# Reviewing nanobody variants against ribosomal protein bL17

Target, large ribosomal subunit protein bL17 of Aster yellows witches'-broom phytoplasma: MPFSKLGRNKSQRRALLRTLMTDLIVQEKIMTTESKAKELQKLADKMVTLSKKNTLHTRRQAKRHLFDEKINDDTTVLQKLFKNISSKYLDRQGGYTRVIKTVPRRGDSAPMAIIAFV

Starting nanobody (VHH): QVQLVETGGGLVQPGGSLRLSCTASGFTVSDYFMHWVRQAPGKGLEWLSGILGNGGMTFYADSVKGRFTISRDNAKNTLYLQMNSLQPDDTAVYFCAKNEDRDGDKGMDYWGQGTQVTVSS

The predicted pose of the binder on its target:
Amino acid sequence: MPFSKLGRNKSQRRALLRTLMTDLIVQEKIMTTESKAKELQKLADKMVTLSKKNTLHTRRQAKRHLFDEKINDDTTVLQKLFKNISSKYLDRQGGYTRVIKTVPRRGDSAPMAIIAFV
Amino acid sequence: QVQLVETGGGLVQPGGSLRLSCTASGFTVSDYFMHWVRQAPGKGLEWLSGILGNGGMTFYADSVKGRFTISRDNAKNTLYLQMNSLQPDDTAVYFCAKNEDRDGDKGMDYWGQGTQVTVSS
Repeated sequence: MPFSKLGRNKSQRRALLRTLMTDLIVQEKIMTTESKAKELQKLADKMVTLSKKNTLHTRRQAKRHLFDEKINDDTTVLQKLFKNISSKYLDRQGGYTRVIKTVPRRGDSAPMAIIAFV
Repeated sequence: QVQLVETGGGLVQPGGSLRLSCTASGFTVSDYFMHWVRQAPGKGLEWLSGILGNGGMTFYADSVKGRFTISRDNAKNTLYLQMNSLQPDDTAVYFCAKNEDRDGDKGMDYWGQGTQVTVSS
């Protein structure tokens, strides 16, 4: 089977990360499993780094990792990243988010964490 | 020496409200990520809410969002949890906790003794 369950799982995981990245930009803080928060932190560092260069190329690269929905009448997710969020970190090199461990989720005991822009 | 003391628990009817307090000594509350966590009888811990030291950004578990409000008074070095619309499922021992590090990635290291909240008719 050339496209196994593993391939579909990777596509689902990529879509989940896109959703999480979108939510992080919109809300600037989210809660998820610790493993997803740490994975998202790597992506968020990349996204902020791209946004600081603010070119057509970097906007296209960043758009691949989020859903560019409207947040309000005048602002999309991509615009918030490139105009609002990036301006807070112009003088910082990396470390744009914080992952805060919480307690295991009831039911399955999954390790949980909060990820937020610093 | 780090200490956390929770107060404000008690017996309340369904739909009622309580305000919990957590008085800290040995560290400055506004320098650390602070948490509220509860444990119902025979169950595991449930994270409820947190507040970031610098800036005061707040976080809530979905189960309490809209009903509970975390806050702090830096002059009194005290953390608060305002609990509204309480239901029997909110019955638990409520703890405040301090993060081990200032950035939050090492988890909680100090807990209070807890305060009992009982919601029943």

The site comprises target strand residues K29, M31, R98 to K101, I114 and A116, and loop residues T102 to P104 and R106, a mixture of nonpolar and basic surface. Numbering is sequential along each chain and follows no antibody scheme.

The nanobody's framework covers target V103 with V37, L45 and W47. CDR1 meets target I100, CDR2 reaches target K29, R98, I114 and A116, and CDR3 forms backbone hydrogen bonds with target V99 and K101.

All structures and binding effects here come from computation, not experiment. Each variant is compared with the parent sequence, the best design so far, and its substitutions are kept only if it scores higher.

## 1. G104→R

In CDR3, G104 makes a backbone-to-backbone hydrogen bond with target K101. Arginine here is predicted to weaken binding. The variant cannot be placed reliably on the target, perhaps because a long, positive side chain obstructs the close approach to a basic strand.

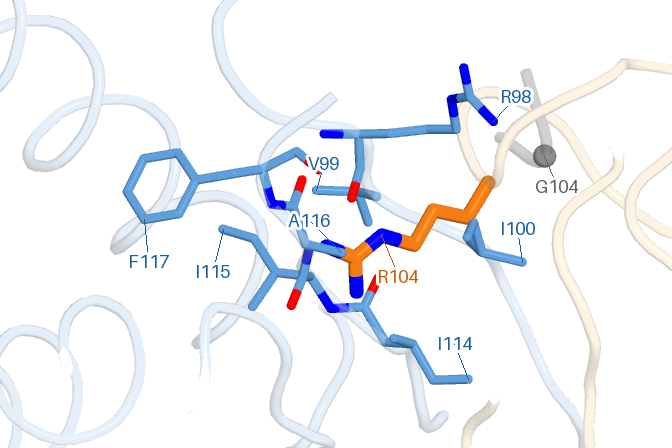
G104→R overlaid on the parent's pose near target R98, V99 and I100, with the old residue gray, the new one orange and target residues blue. The close-ups each come from a single predicted structure, whose polar contacts are dashed; the text counts only contacts that most of the models share.

## 2. D103→Y

D103, also in CDR3, lies against target R98. The tyrosine variant scores above the start and becomes the parent sequence. Y103 still rests on R98, while binder L52 loses its contact with that arginine. The ring may give the flat guanidinium group a broader surface to lie on.

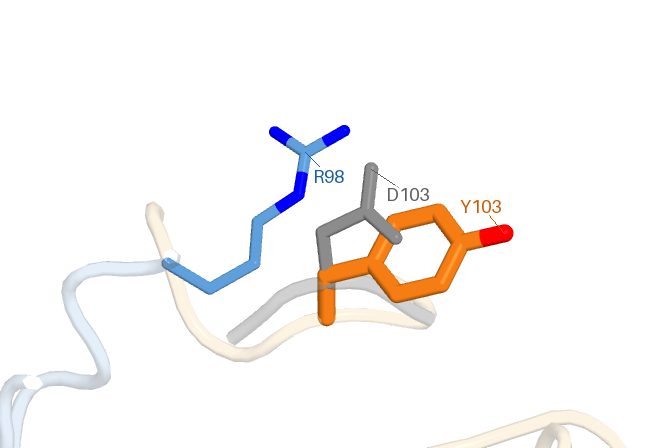
D103→Y beside target R98.

## 3. F33→Q/T58→Y/Y103→F

F33 in CDR1 contacts target I100, T58 in CDR2 has a backbone hydrogen bond to target K29, and Y103 meets target R98. Together the substitutions are predicted to be very harmful. No dependable binding geometry emerges. Losing nonpolar cover over I100 is a plausible cause, but the individual effects cannot be separated.

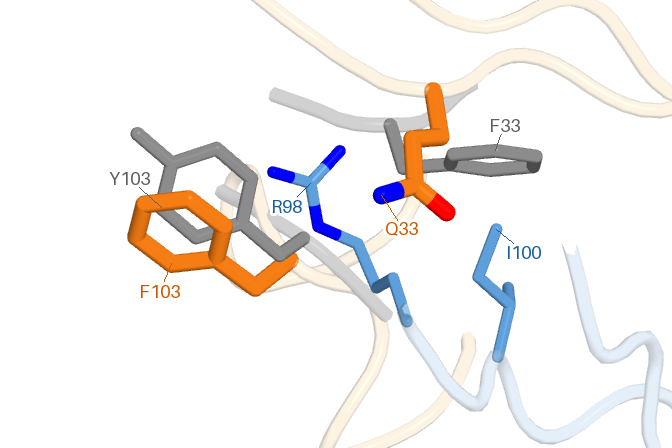
Y103→F and F33→Q with target R98 and I100.

## 4. N54→E/N99→D/G104→Y

N54 in CDR2 has no lasting target contact. In CDR3, N99 grazes target K101 and G104 bonds to its backbone. This combination scores far below the parent sequence. Its placement is uncertain, and although added acids might suit a basic site, a ring at 104 could crowd the strand.

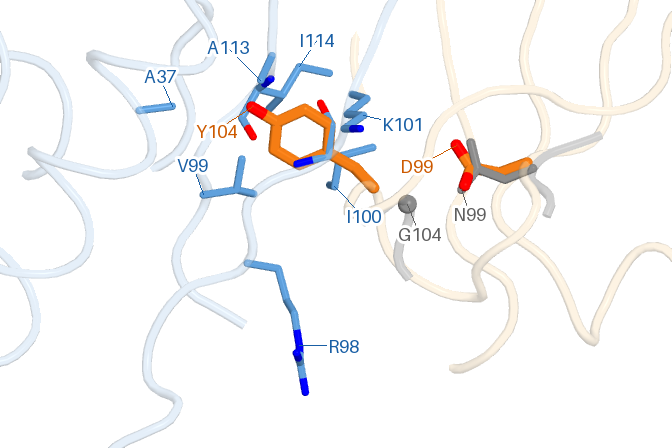
G104→Y and N99→D overlaid on the parent's pose near target R98 to K101.

## 5. D105→Y

In the parent sequence, CDR3 residue D105 only brushes target V99 and K101. Tyrosine is predicted to impair binding severely. There is no reliable complex to inspect, and such light contacts do not explain the loss. A bulky ring may disturb the shape of the loop.

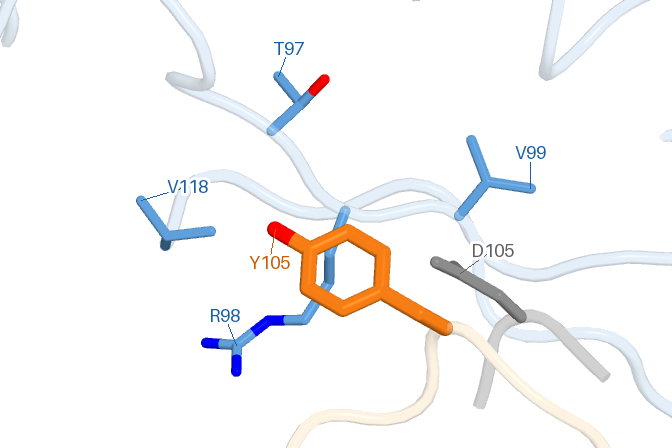
D105→Y with target T97, R98, V99 and V118.

## 6. H35→Y

H35 in CDR1 makes marginal contact with target I100 and K101. The substitution is predicted to weaken binding greatly, and leaves the nanobody's orientation unresolved. Tyrosine may be too large for this position at the base of the loop.

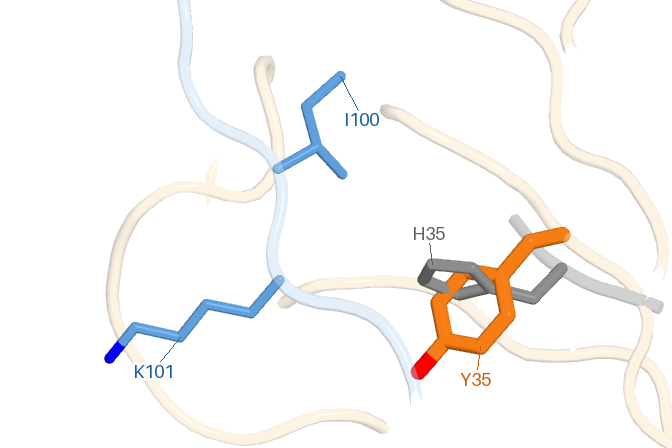
H35→Y beside target I100 and K101.

## 7. G104→I

Isoleucine replaces the glycine that bonds to the backbone of target K101. The result scores well below the parent sequence. No convincing fit is found, possibly because a β-branched residue restricts backbone angles that glycine adopts easily.

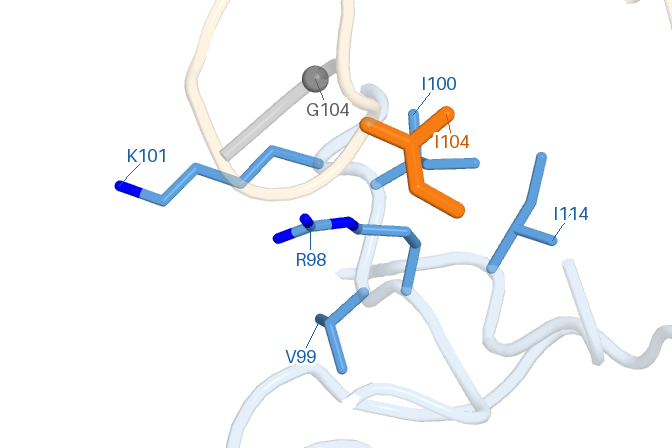
G104→I superimposed on the parent's pose near target V99, I100 and K101.

## 8. F59→D

F59 in CDR2 lies across target K29, I100, I114 and A116. Aspartate is predicted to be highly harmful here, and the complex is poorly defined. Putting a charge on this largely nonpolar patch probably costs more than any attraction to K29 repays.

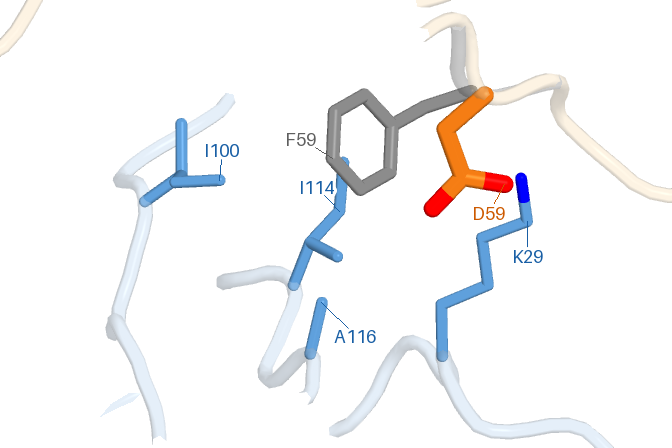
F59→D overlaid on the parent's pose with target K29, I100, I114 and A116.

## 9. G104→Q

G104, the backbone partner of target K101, becomes a flexible, neutral glutamine. This is predicted to impair binding sharply, with no trustworthy placement. Glutamine has neither charge nor β-branching, which suggests that simply adding a side chain is the difficulty.

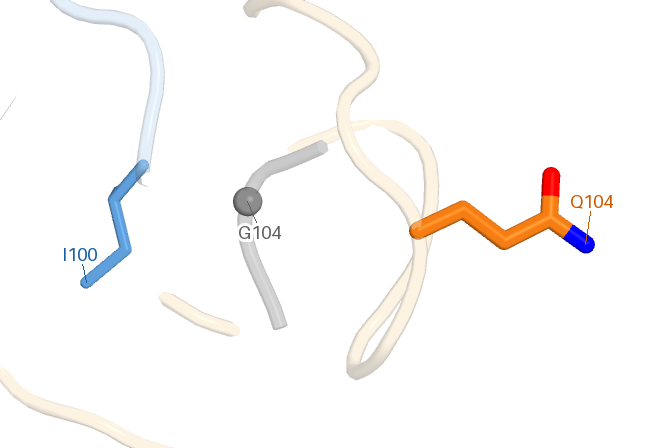
G104→Q superimposed on the parent's pose beside target I100.

## 10. H35→Y/F59→Y/G104→F

H35 skims target I100 and K101, F59 covers the patch around target I114, and G104 bonds to target K101. The variant scores far below the parent sequence. Its contacts are uncertain. H35→Y is already costly alone and a ring at 104 likely adds crowding, so little can be inferred about F59→Y.

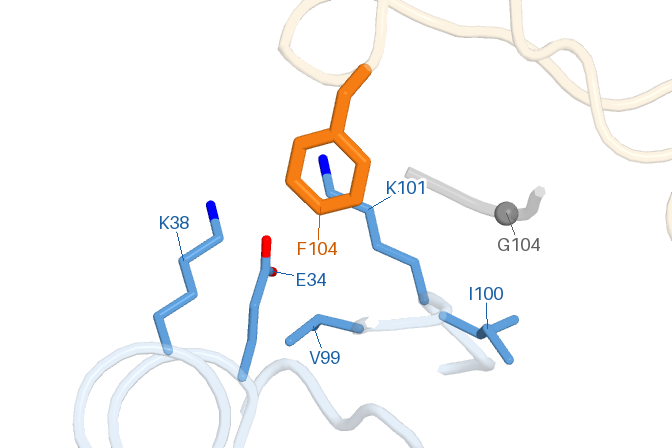
G104→F overlaid on the parent's pose near target V99, I100 and K101.

## 11. Y103→W/G104→E/K106→Q

Within CDR3, Y103 rests on target R98, G104 bonds to target K101, and K106 lightly touches that same lysine. Changing all three is predicted to weaken binding substantially. The bound arrangement is unresolved, and loss of the glycine could mask whatever the other substitutions do.

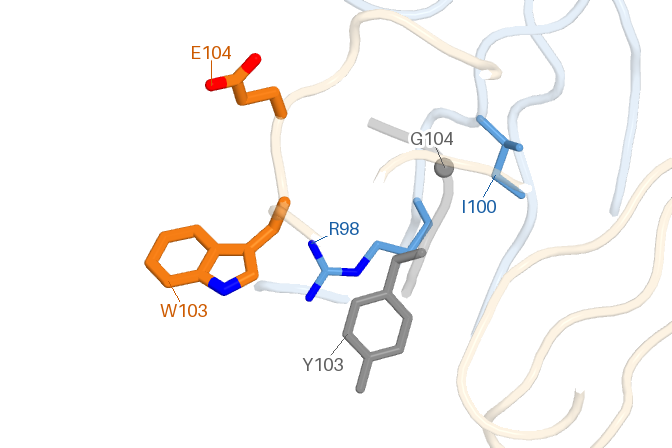
Y103→W and G104→E superimposed on the parent's pose with target R98 and I100.

## 12. G104→D

A short acidic residue takes the place of G104 opposite the backbone of target K101. It is predicted to be very harmful, and no reliable geometry results. A charge complementary to the site apparently cannot make up for glycine's small size or flexibility.

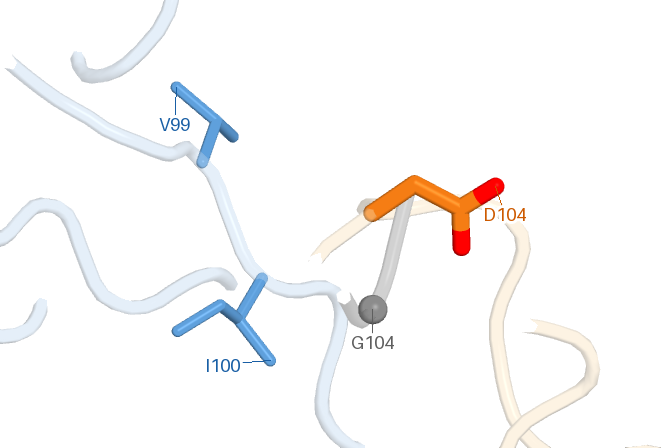
G104→D overlaid on the parent's pose beside target V99 and I100.

## 13. G104→F

Phenylalanine now replaces G104, at the hydrogen bond to target K101, with no accompanying change. The variant scores far below the parent sequence and cannot be positioned with confidence. This substitution is thus damaging even without its companions from variant 10, probably because the ring finds no room.

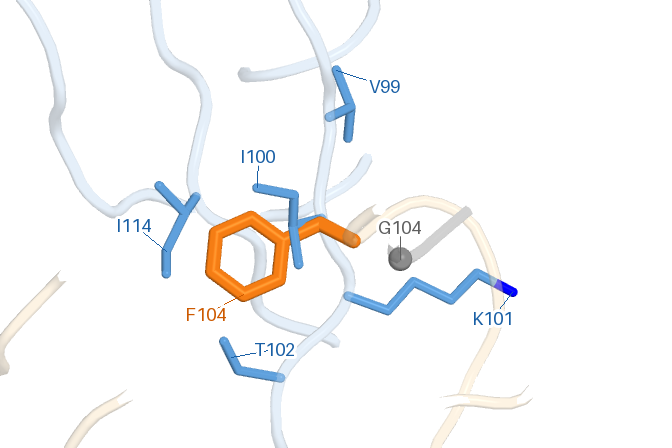
G104→F superimposed on the parent's pose near target V99 to T102 and I114.

## 14. F59→S

Serine removes the F59 ring from target K29, I100, I114 and A116. This is predicted to impair binding heavily, leaving no well-defined complex. Since neutral serine and charged aspartate both fare badly, lost nonpolar packing is the likely common cause.

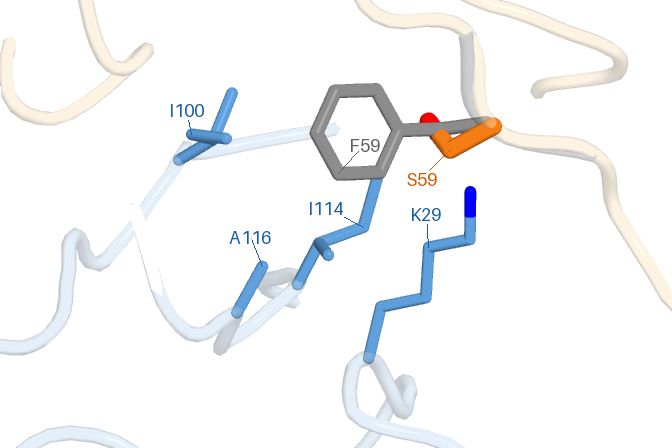
F59→S overlaid on the parent's pose with target K29, I100, I114 and A116.

## 15. M108→P

M108, late in CDR3, sits against target T102 and V103. Proline is predicted to improve binding and joins Y103 in the parent sequence. P108 only grazes target K101, T102 and V103, but binder W111 now settles against V103. Proline may stiffen the loop in a useful shape while leaving room for the tryptophan.

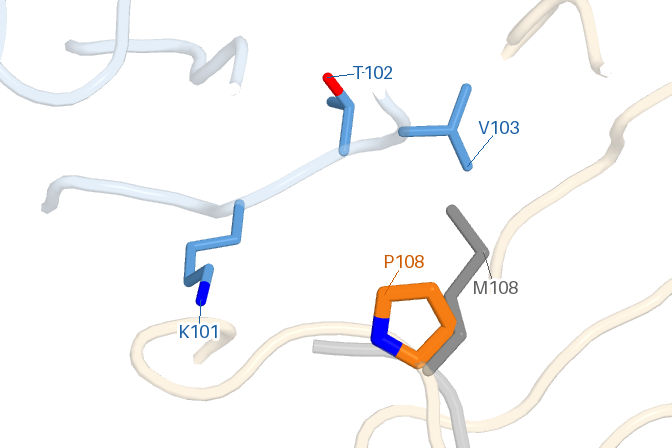
M108→P with target K101, T102 and V103.

## 16. N99→D/Y103→D/D105→K

N99 brushes target K101, Y103 lies on target R98, and D105 has faint contacts with target R98, V99 and K101. The combination is predicted to strengthen binding, and all three substitutions carry forward.

D103 forms a salt bridge with R98, and binder L52 regains its contact there. D99 and K105 touch the target only lightly. Aspartate ranked below tyrosine at 103 in variant 2, so its value may depend on the surrounding loop charges, though this variant isolates no single substitution.

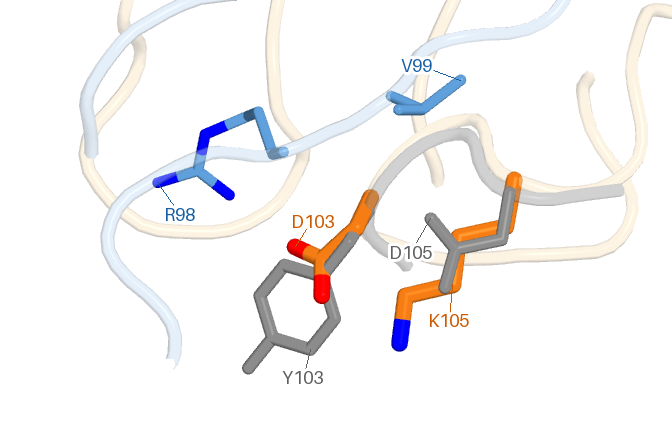
Y103→D and D105→K with target R98 and V99.

## 17. K105→D

K105 skims target V99 and K101. Restoring aspartate is predicted to be strongly harmful. D105 makes the same light contacts, so these do not explain the difference. Lysine may instead balance a loop rich in acids, including binder D99, E100, D101 and D103.

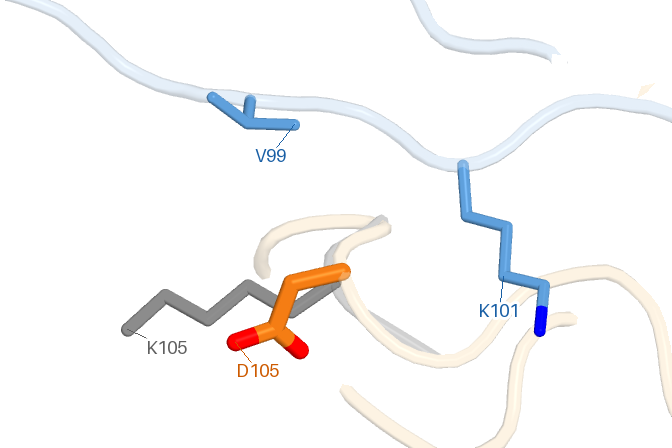
K105→D beside target V99 and K101.

## 18. D99→N

D99 is just within reach of target K101. With asparagine restored, the variant scores below the parent sequence, so D99 stays. The marginal contact is unchanged. Longer-range attraction between aspartate and the basic site could account for the preference.

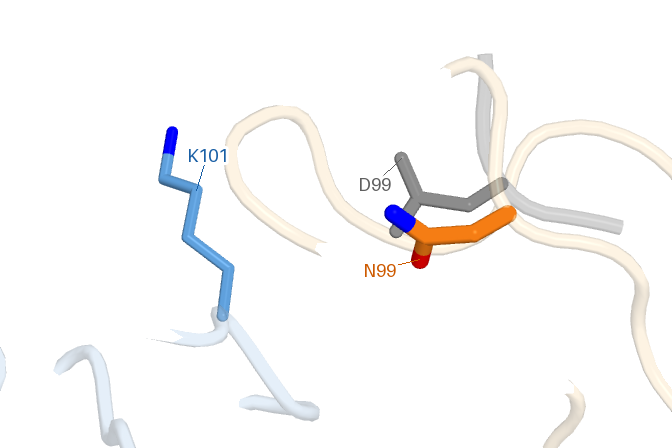
D99→N beside target K101.

## 19. L52→M

L52 in CDR2 leans on target R98. Methionine is predicted to weaken binding, and leucine is retained. M52 also reaches R98, so the contacts offer no explanation, although a more flexible side chain may cost more to hold in place.

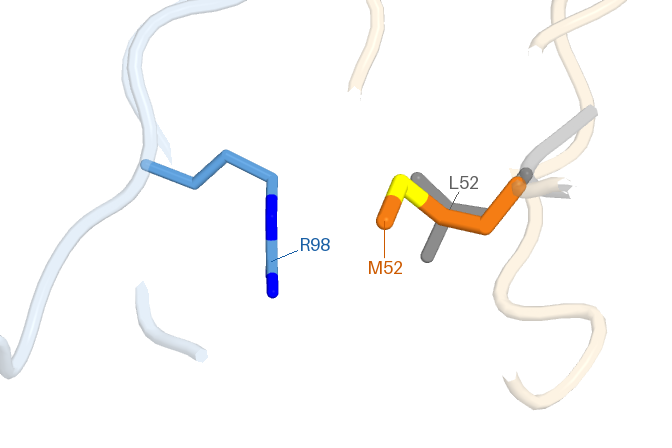
L52→M beside target R98.

## The best design and what the target favors

The best design is variant 16: QVQLVETGGGLVQPGGSLRLSCTASGFTVSDYFMHWVRQAPGKGLEWLSGILGNGGMTFYADSVKGRFTISRDNAKNTLYLQMNSLQPDDTAVYFCAKDEDRDGKKGPDYWGQGTQVTVSS

It differs from the start by N99→D/D105→K/M108→P and scores far above it. Confidence in its predicted interface is moderate.

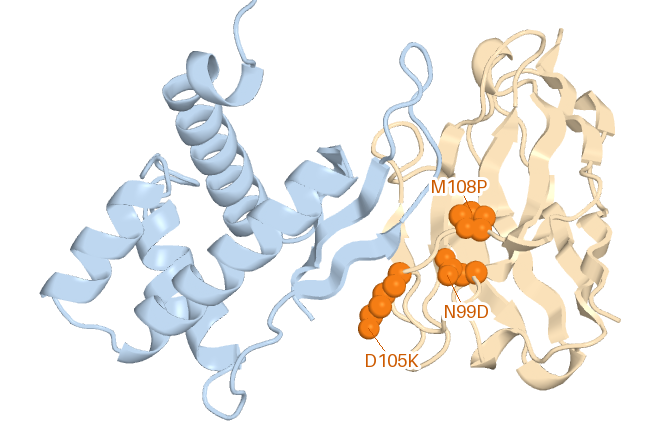
The whole final complex, with the target pale blue, the binder pale orange and side chains that differ from the start as orange spheres.

The predictions favor a binder that covers the target's nonpolar patches and brings CDR3 close enough to bond with the backbone of target K101. Glycine at binder position 104 outranks every replacement tested, whether charged, polar, branched or aromatic. At binder position 59, phenylalanine over target I100, I114 and A116 is strongly preferred to a small polar or acidic residue.

The modelled interface also places binder F33 on target I100, V37 and L45 on target V103, W47 on target M31, T102 and I114, and M57 and T58 at target K29. None of these is varied alone, so their requirements are less certain. Binder K43 sits against the like-charged target R106, a possible liability that remains untested.

Around target R98, the predictions favor leucine at 52 and accommodate either tyrosine or a salt-bridging aspartate at 103. Elsewhere in CDR3 they favor aspartate at 99, lysine at 105 and proline at 108, despite little direct contact. They argue against any side chain at 104, tyrosine at 35 or 105, and adding acids indiscriminately just because the target is basic.